The target is a bacterial transglutaminase domain-containing protein. Its site spans several helices and neighbouring loops, mixing hydrophobic and charged side chains.

Target sequence: MRGVPHRQLPGLAVLATALALGAGCATSPAPRPSLAETPLRYFETPRTDDPWSPQIASWQARERALPDVELLRPAEAVSNPPAGAAERRSVRGEPRGDLRSDYFAFRADRKRSLARELAAWIQATSKQHYIPDGPVDHWATLAETLARNGDDCDGLELLTYHTLRDLGFREEEVYRAIVFRPSDRQHHMVTLWFEDRNDPWVIDPTGAMTQGMPRLSEVPGWVPLKVFSETEEFTVRGQSLESLIAGRTPAR

Starting design, an 88-residue minibinder with two helices: MKKKKTKLEKFYQAMRKFLRSIFEDADEAFDRELERMAREDKDDDDLLELLEELRRWRREFMRRLAEIDEAREEQLERLIEEEEEENE

Co-folded model of the target and the binder:
Amino acid sequence: MRGVPHRQLPGLAVLATALALGAGCATSPAPRPSLAETPLRYFETPRTDDPWSPQIASWQARERALPDVELLRPAEAVSNPPAGAAERRSVRGEPRGDLRSDYFAFRADRKRSLARELAAWIQATSKQHYIPDGPVDHWATLAETLARNGDDCDGLELLTYHTLRDLGFREEEVYRAIVFRPSDRQHHMVTLWFEDRNDPWVIDPTGAMTQGMPRLSEVPGWVPLKVFSETEEFTVRGQSLESLIAGRTPAR
Amino acid sequence: MKKKKTKLEKFYQAMRKFLRSIFEDADEAFDRELERMAREDKDDDDLLELLEELRRWRREFMRRLAEIDEAREEQLERLIEEEEEENE
Repeated sequence: MRGVPHRQLPGLAVLATALALGAGCATSPAPRPSLAETPLRYFETPRTDDPWSPQIASWQARERALPDVELLRPAEAVSNPPAGAAERRSVRGEPRGDLRSDYFAFRADRKRSLARELAAWIQATSKQHYIPDGPVDHWATLAETLARNGDDCDGLELLTYHTLRDLGFREEEVYRAIVFRPSDRQHHMVTLWFEDRNDPWVIDPTGAMTQGMPRLSEVPGWVPLKVFSETEEFTVRGQSLESLIAGRTPAR
Repeated sequence: MKKKKTKLEKFYQAMRKFLRSIFEDADEAFDRELERMAREDKDDDDLLELLEELRRWRREFMRRLAEIDEAREEQLERLIEEEEEENE
């Protein structure tokens, strides 16, 4: 019973089918990327009747009930690495800014490496800590997820989100996101890192949407709906997006 | 009552230590290169000032990371104690 047992846990596969892959994935002529060239707008104000807003607000309130960590989070201490000092000096004359540019390029490369290592770790371990949903679909806090030795995809994504934030990734660049697959109308939660505000990196703890850490534009079949943090909530908009979300099936 | 860490908590803590060590090693290597360049060009006061600023920022950043780890450990300990107390 030891060592190699977990590949035979059908329950995990069943729960992963909340992301059902089999339905209608044959040759659907669903909208191809070539049909919509308009970029997505990730940070738009939610509608007052947004169906996700009550659950997002509930999670935000419970997560903030432990404020000690949020007050300590490096984003406050490192929201401004001494770029001010470095920039003020570069304006004054001969550019020793090659060193400043090299330093910040080095840090950006290291941040990508850190995020990729995190993605690898969480994706390798998530099946071993996946807990089938209990009595209610409950969006856990970080503390609850750790105490319960796992959670569904929502809680496992939460480890990713908090680790990036605690390691000093900027609060305006790292978000939780609800993503949607129109072909079978499944929802999933992932972490987005907006190093590029228009095309974020994706970390999916379960690997159901993607493995590794690709750009969102590289992942077919899924569209983002919501982007949120402990303090902010946004809705993703796009010219073609509303039609995909509505599930406009010609099968009348 | 003895605190028990779950396997996921142990994984989480190990993961954060590993990622932090990668960050620290790379940042120290960059800092040594800055120091080497500053010694080779002793007349560049702007470079020395930049090096001092970056070192000060790094120390503060690492201090805050350690404080966060302690605070999260305390939060988890309180949650576990509350749950055990309810089960008595």

The binder's first helix lies along target residues including W121, L118 and L114, while its second passes target Y103, P74 and L142. All structures are models, and every effect on binding described here is computed rather than measured. Mutations always refer to the binder, and the starting design serves as the current lead until another outranks it.

Q: What do L8F and E9K in the first helix do, together with A71D and E83F in the second?

A: They are predicted to impair binding severely. Binder L8 originally sits against target T145, G150 and L159, whereas the other positions make little or no contact. A ring might crowd that spot, but the mutant has no reliable modelled placement, so the cause stays uncertain.

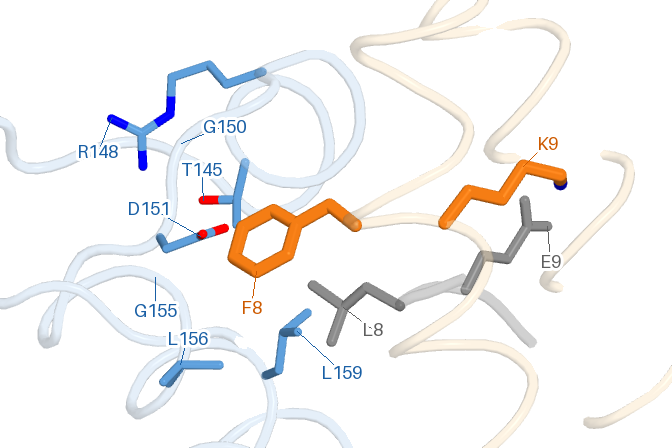
L8F and E9K near target T145, G150 and L159, with old side chains gray, new ones orange and target residues blue. Dashes in these pictures mark polar contacts in a single prediction; the text goes by what most predictions agree on, which may be fewer bonds.

Q: How do R58N and E84M, both in the second helix, fare?

A: The design ranks far better and becomes the current lead. Neither position holds a persistent target contact before or after, and the salt bridge from binder D41 to target R96 disappears. The contacts do not explain the gain.

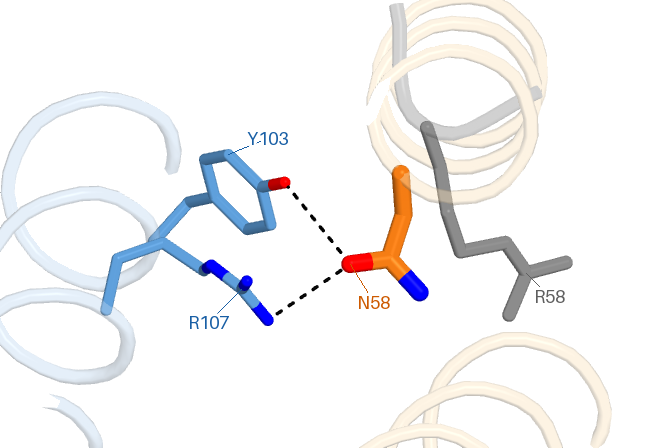
R58N with target Y103 and R107.

Q: The next round pairs D44T, in the connecting loop, with M62Y in the second helix. What happens?

A: The predicted effect is strongly negative. Binder D44 only grazes target R92 and R96, threonine loses even that, and position 62 stays out of contact. Removing a negative charge near arginines may matter, as may binder M15 leaving target T163, but the evidence is thin.

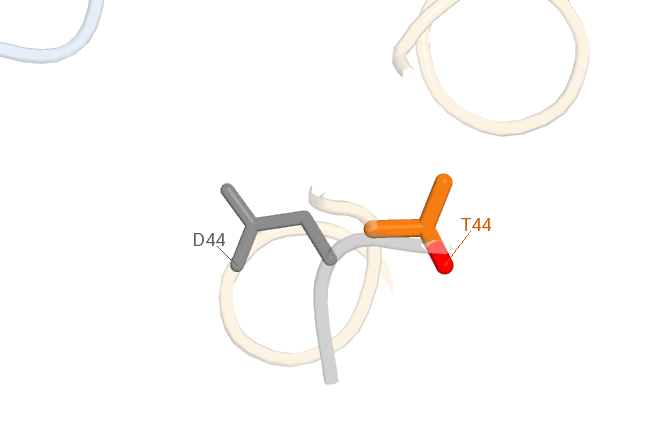
D44T, with the old binder laid onto the new pose and no target residue close enough to draw.

Q: What follows from Y12D, W57D, R72K and Q75F?

A: Predicted binding is about unchanged, so the lead stays. As the binder shifts, its D57 trades tryptophan's packing on target V78 and R107 for a salt bridge to R107. Binder K72 loses arginine's bridge to target D166, F75 gains contact with target D68 and A143, and D12 still meets target L146 and L159. Gains and losses may cancel.

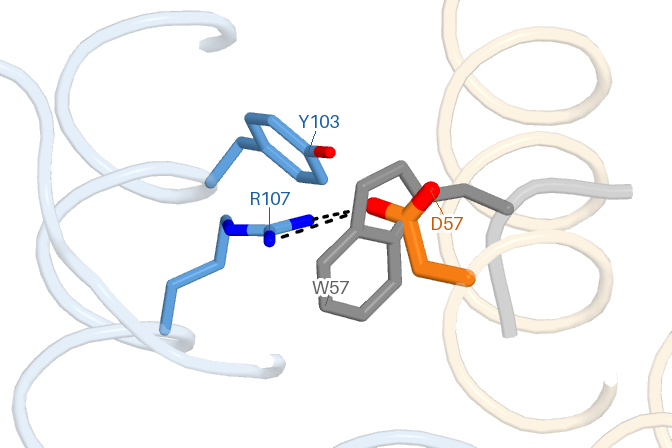
W57D near target Y103 and R107, with the old binder laid onto the new pose.

Q: Where do F11Y, A14V and F18K in the first helix, plus E53R in the second, leave the design?

A: It ranks far worse. In a shifted pose, binder Y11 keeps target W121 and T125 but loses phenylalanine's contacts with I122, Y130 and L159. Binder V14 and K18 still touch W121, and K18 gains a salt bridge to target E117, while position 53 loses its bridge to target R100. Weaker hydrophobic packing may contribute, though no mutation is isolated.

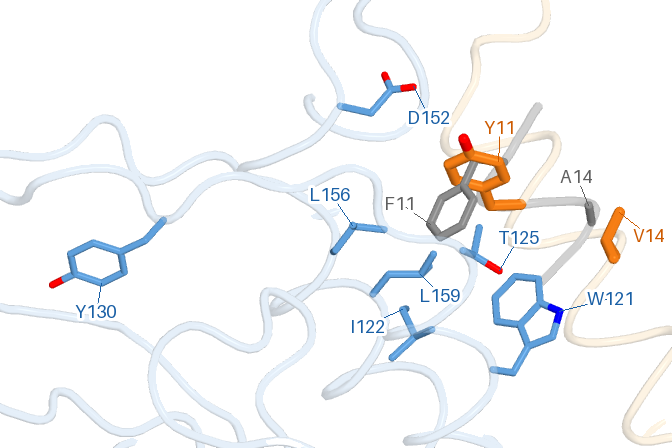
F11Y and A14V among target W121, I122, T125 and L159.

Q: What is the effect of F30Q in the first helix with D46E in the second?

A: The pair is predicted to diminish binding. Binder Q30 keeps phenylalanine's contact with target F106 and adds Y103. Position 46 moves from brushing target R89 and R96 to brushing E94. An acid beside another acid could be unfavourable, but these contacts are faint.

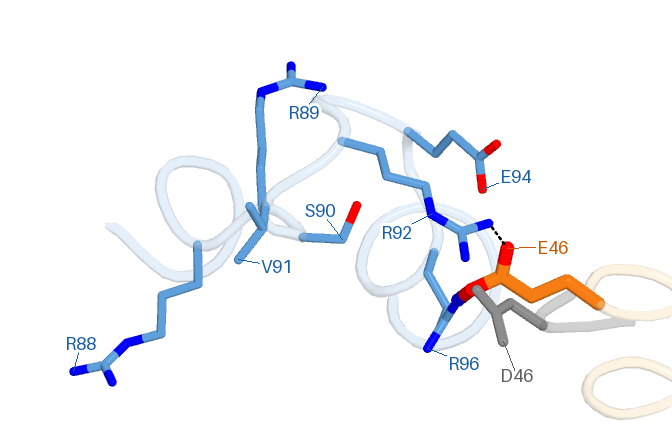
D46E near target R89, E94 and R96.

Q: How does the second helix respond to W57S and F61E?

A: The predicted effect is neutral, and the mutations are not kept. Binder S57 gives up packing on target V78 and R107 but hydrogen-bonds to Y103. Binder F61 scarcely reaches target L167, whereas E61 forms salt bridges with target R107 and R110. Charge pairing plausibly offsets the lost ring.

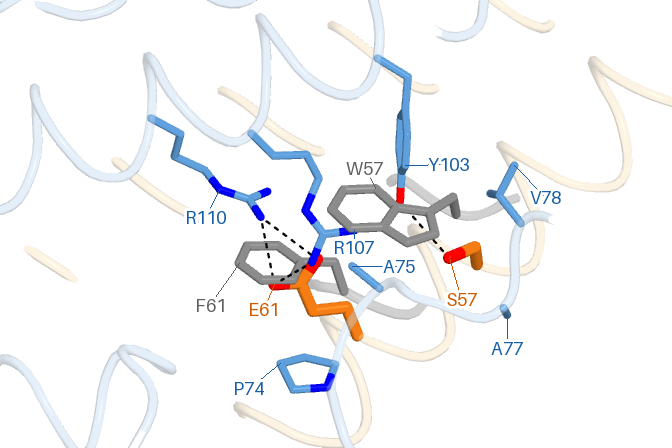
W57S and F61E with target V78, Y103, R107 and R110.

Q: What does a round of F18H, F30Q, I68L and I80V produce?

A: It ranks about level with the current lead, which remains. Binder H18 retains target W121 and adds a hydrogen bond to E117, and Q30 again meets target Y103 and F106. With the pose shifted, binder L68 moves from target L72 and D166 to D68 and V69, and V80 settles against target A143, L146 and A147. Glutamine at 30 thus seems tolerable in this combination.

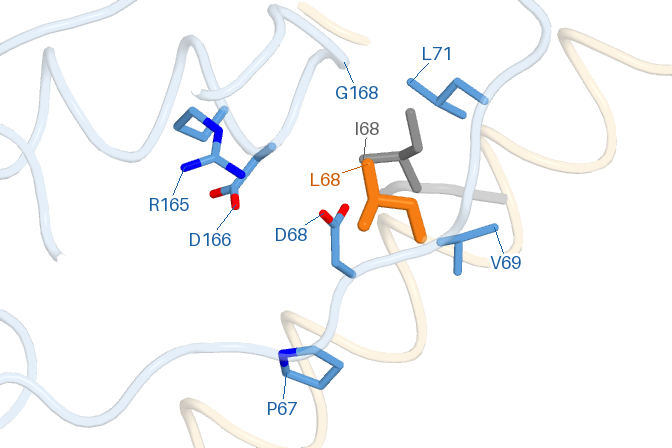
I68L near target D68, V69 and D166.

Q: What comes of L8Y and M15W in the first helix, with L76F and I80M in the second?

A: They are predicted to diminish binding sharply. Binder M15 reaches target L118, W121, I122, L159 and T163, but tryptophan touches only W121 as the pose changes. Binder Y8 gains backbone hydrogen bonds to target G150 and D152 yet loses L159. Binder F76 keeps target L146, and M80 rests on target A147. The rings at 8 and 15 may be too bulky for this hydrophobic patch.

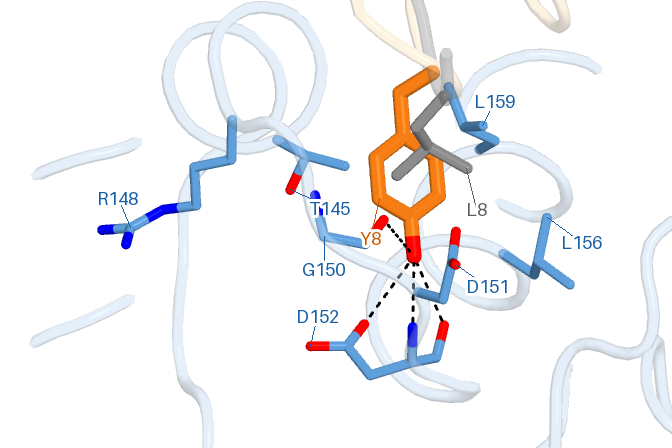
L8Y with target T145, G150, D152 and L159.

Q: How do F11E, R16K, R64Q and I68L compare with the current lead?

A: They rank about the same and are set aside. Binder E11 exchanges broad hydrophobic packing for a hydrogen bond to target H129, and K16 preserves the salt bridge to target D166. Binder Q64 leaves target P74 to bond with the backbone of target L72, while L68 again meets target D68 and V69. New contacts from binder K7 and L8 in the shifted pose may compensate, so phenylalanine at 11 appears replaceable.

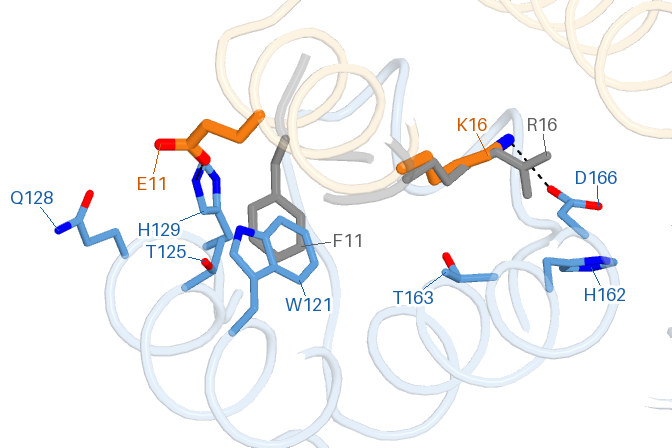
F11E and R16K with target W121, H129 and D166.

Q: What happens with M15I in the first helix and R64S in the second?

A: The predicted effect is negative. The binder shifts, and of methionine's target partners, I15 retains only W121. Binder S64 touches target L71 in place of P74. Isoleucine and tryptophan lose the same contacts at 15, suggesting that a long, flexible side chain fits best, although neither is tried alone.

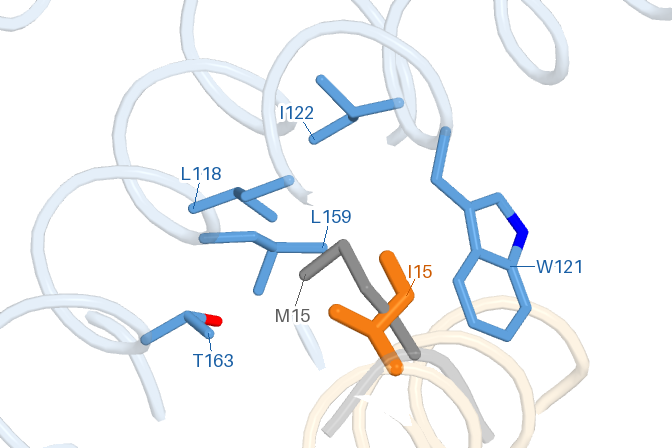
M15I among target L118, W121, I122, L159 and T163.

Q: This round changes the second helix with D46M, L51F, L65I and L76P. How does it rank?

A: It ranks worse. Binder M46 gains packing on target R96 and L99, F51 on target G11 and L12, and I65 on target D166. However, binder P76 loosens leucine's contact with target L146, and nearby binder L79 loses target A143. Proline lacks the backbone hydrogen-bond donor a helix uses, so distortion may outweigh the added contacts.

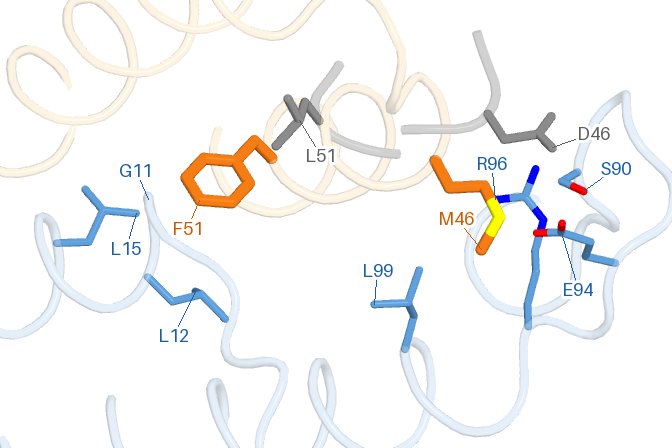
D46M and L51F near target G11, L12, R96 and L99, with the old binder laid onto the new pose.

Q: What results from R64Q and R72Y in the second helix?

A: They are predicted to impair binding greatly. The pose moves, and binder Q64 loses target P74. Binder Y72 replaces arginine's salt bridge to target D166 with a hydrogen bond and leaves target L142. Since R64Q and R72K each appear in neutral rounds, losing the positive charge at 72 is a plausible cause.

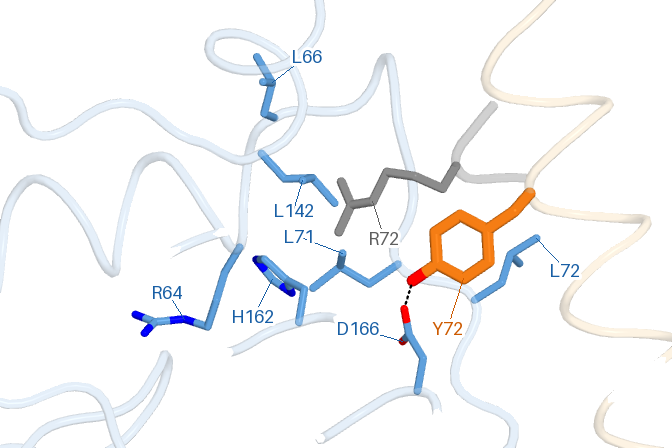
R72Y with target L142, H162 and D166.

Q: What do R16K, F30N and D41H in the first helix do alongside I68L in the second?

A: They are predicted to improve binding, and this design becomes the current lead. Binder K16 keeps the bridge to target D166, N30 moves from target F106 to Y103, and H41 reaches target L99, where aspartate had no lasting contact. Binder L68 again turns to target D68 and V69. The shifted pose also lets binder Y12 hydrogen-bond to D166. R16K and I68L already appear together in a neutral round, so positions 30 and 41 may make the difference, but credit belongs to the set.

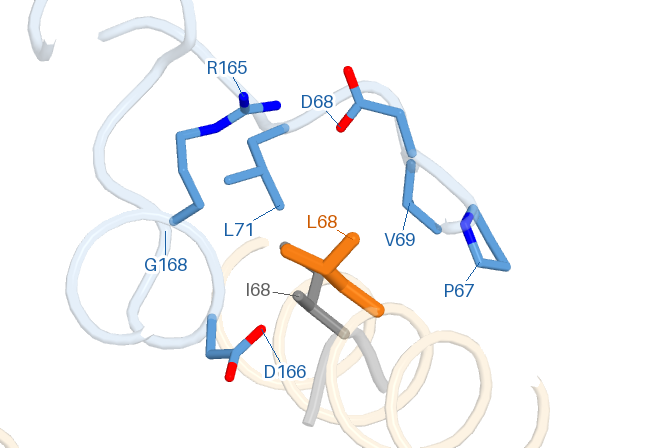
I68L beside target P67, D68, V69 and D166.

Q: How do A26H in the first helix and R72V in the second affect the design?

A: It ranks far worse. Binder H26 adds a hydrogen bond to target R110, which alanine hardly touches, and contacts with target S113 and L114. But binder R72 now lies against target L66 and P67, hydrogen-bonds to H162 and the P67 backbone, and bridges to D166. Short, uncharged valine loses nearly all of this, which probably dominates.

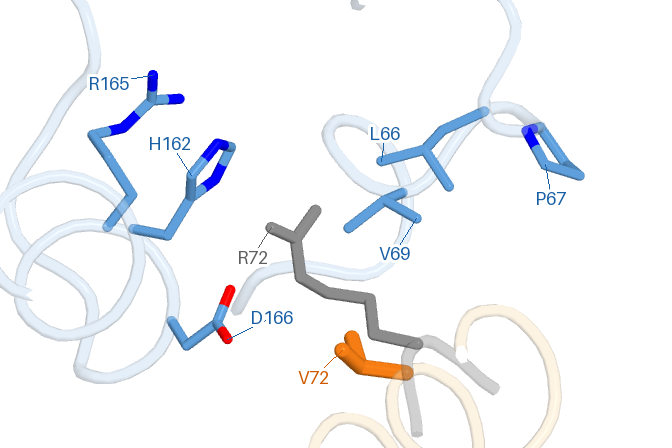
R72V with target L66, P67, H162 and D166.

Q: What about I22K and N30Y in the first helix, with W57E and R64G in the second?

A: The predicted effect is strongly negative. In the current lead, binder W57 nestles among target L72, R73, P74, A77, F104 and R107, while glutamate merely skims target A75. Binder G64 loses the hydrogen bond to the target E70 backbone, and K22 loses target L114, although Y30 adds contacts with target F106, R107 and R110. Tryptophan, replaceable earlier, may matter more in this pose, and glycine may also loosen the helix.

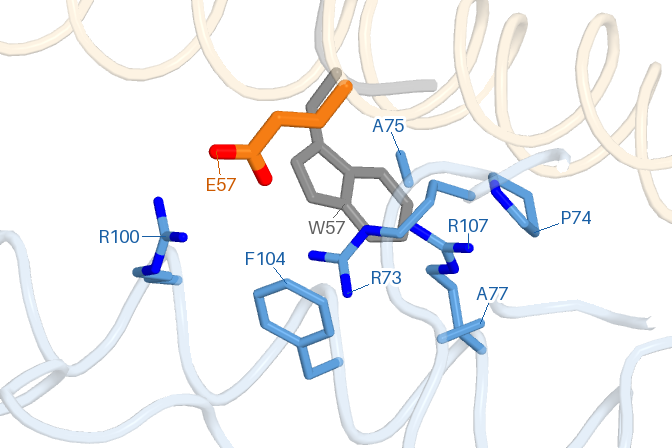
W57E among target R73, P74, A77, F104 and R107.

The best design overall carries R58N and E84M plus R16K, F30N, D41H and I68L. It ranks far better than the start, and its interface is predicted with confidence.

Its sequence: MKKKKTKLEKFYQAMKKFLRSIFEDADEANDRELERMAREHKDDDDLLELLEELRRWNREFMRRLAELDEAREEQLERLIEEEMEENE

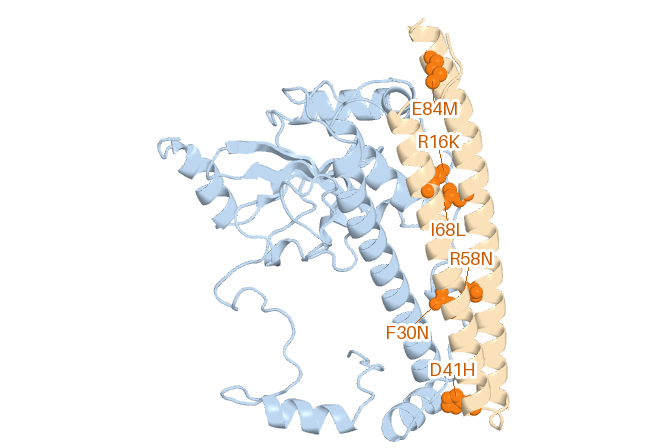
The final complex, with the target pale blue, the binder pale orange and side chains that differ from the start as orange spheres.

The predictions favor a first helix that covers the target's hydrophobic patch around L118, W121, I122 and L159, using leucine at binder position 8 and methionine at 15, supported by F11, Y12 and L19. Target D166 suits positive partners: lysine or arginine at binder position 16 and preferably arginine at 72. In the best model, binder N30 and H41 meet target Y103 and L99, W57 fills the space between target P74, F104 and R107, and N58 hydrogen-bonds to R107. Binder L68 rests on target V69, while L76, I80 and M84 cover the target surface from L142 to A147.

Because mutations come in groups, the cautions are inferences. The predictions argue against rings at binder position 8, bulky or branched replacements at 15, uncharged residues at 72 and proline at 76, and against stripping away the side chains at 57 and 64 once they are closely engaged.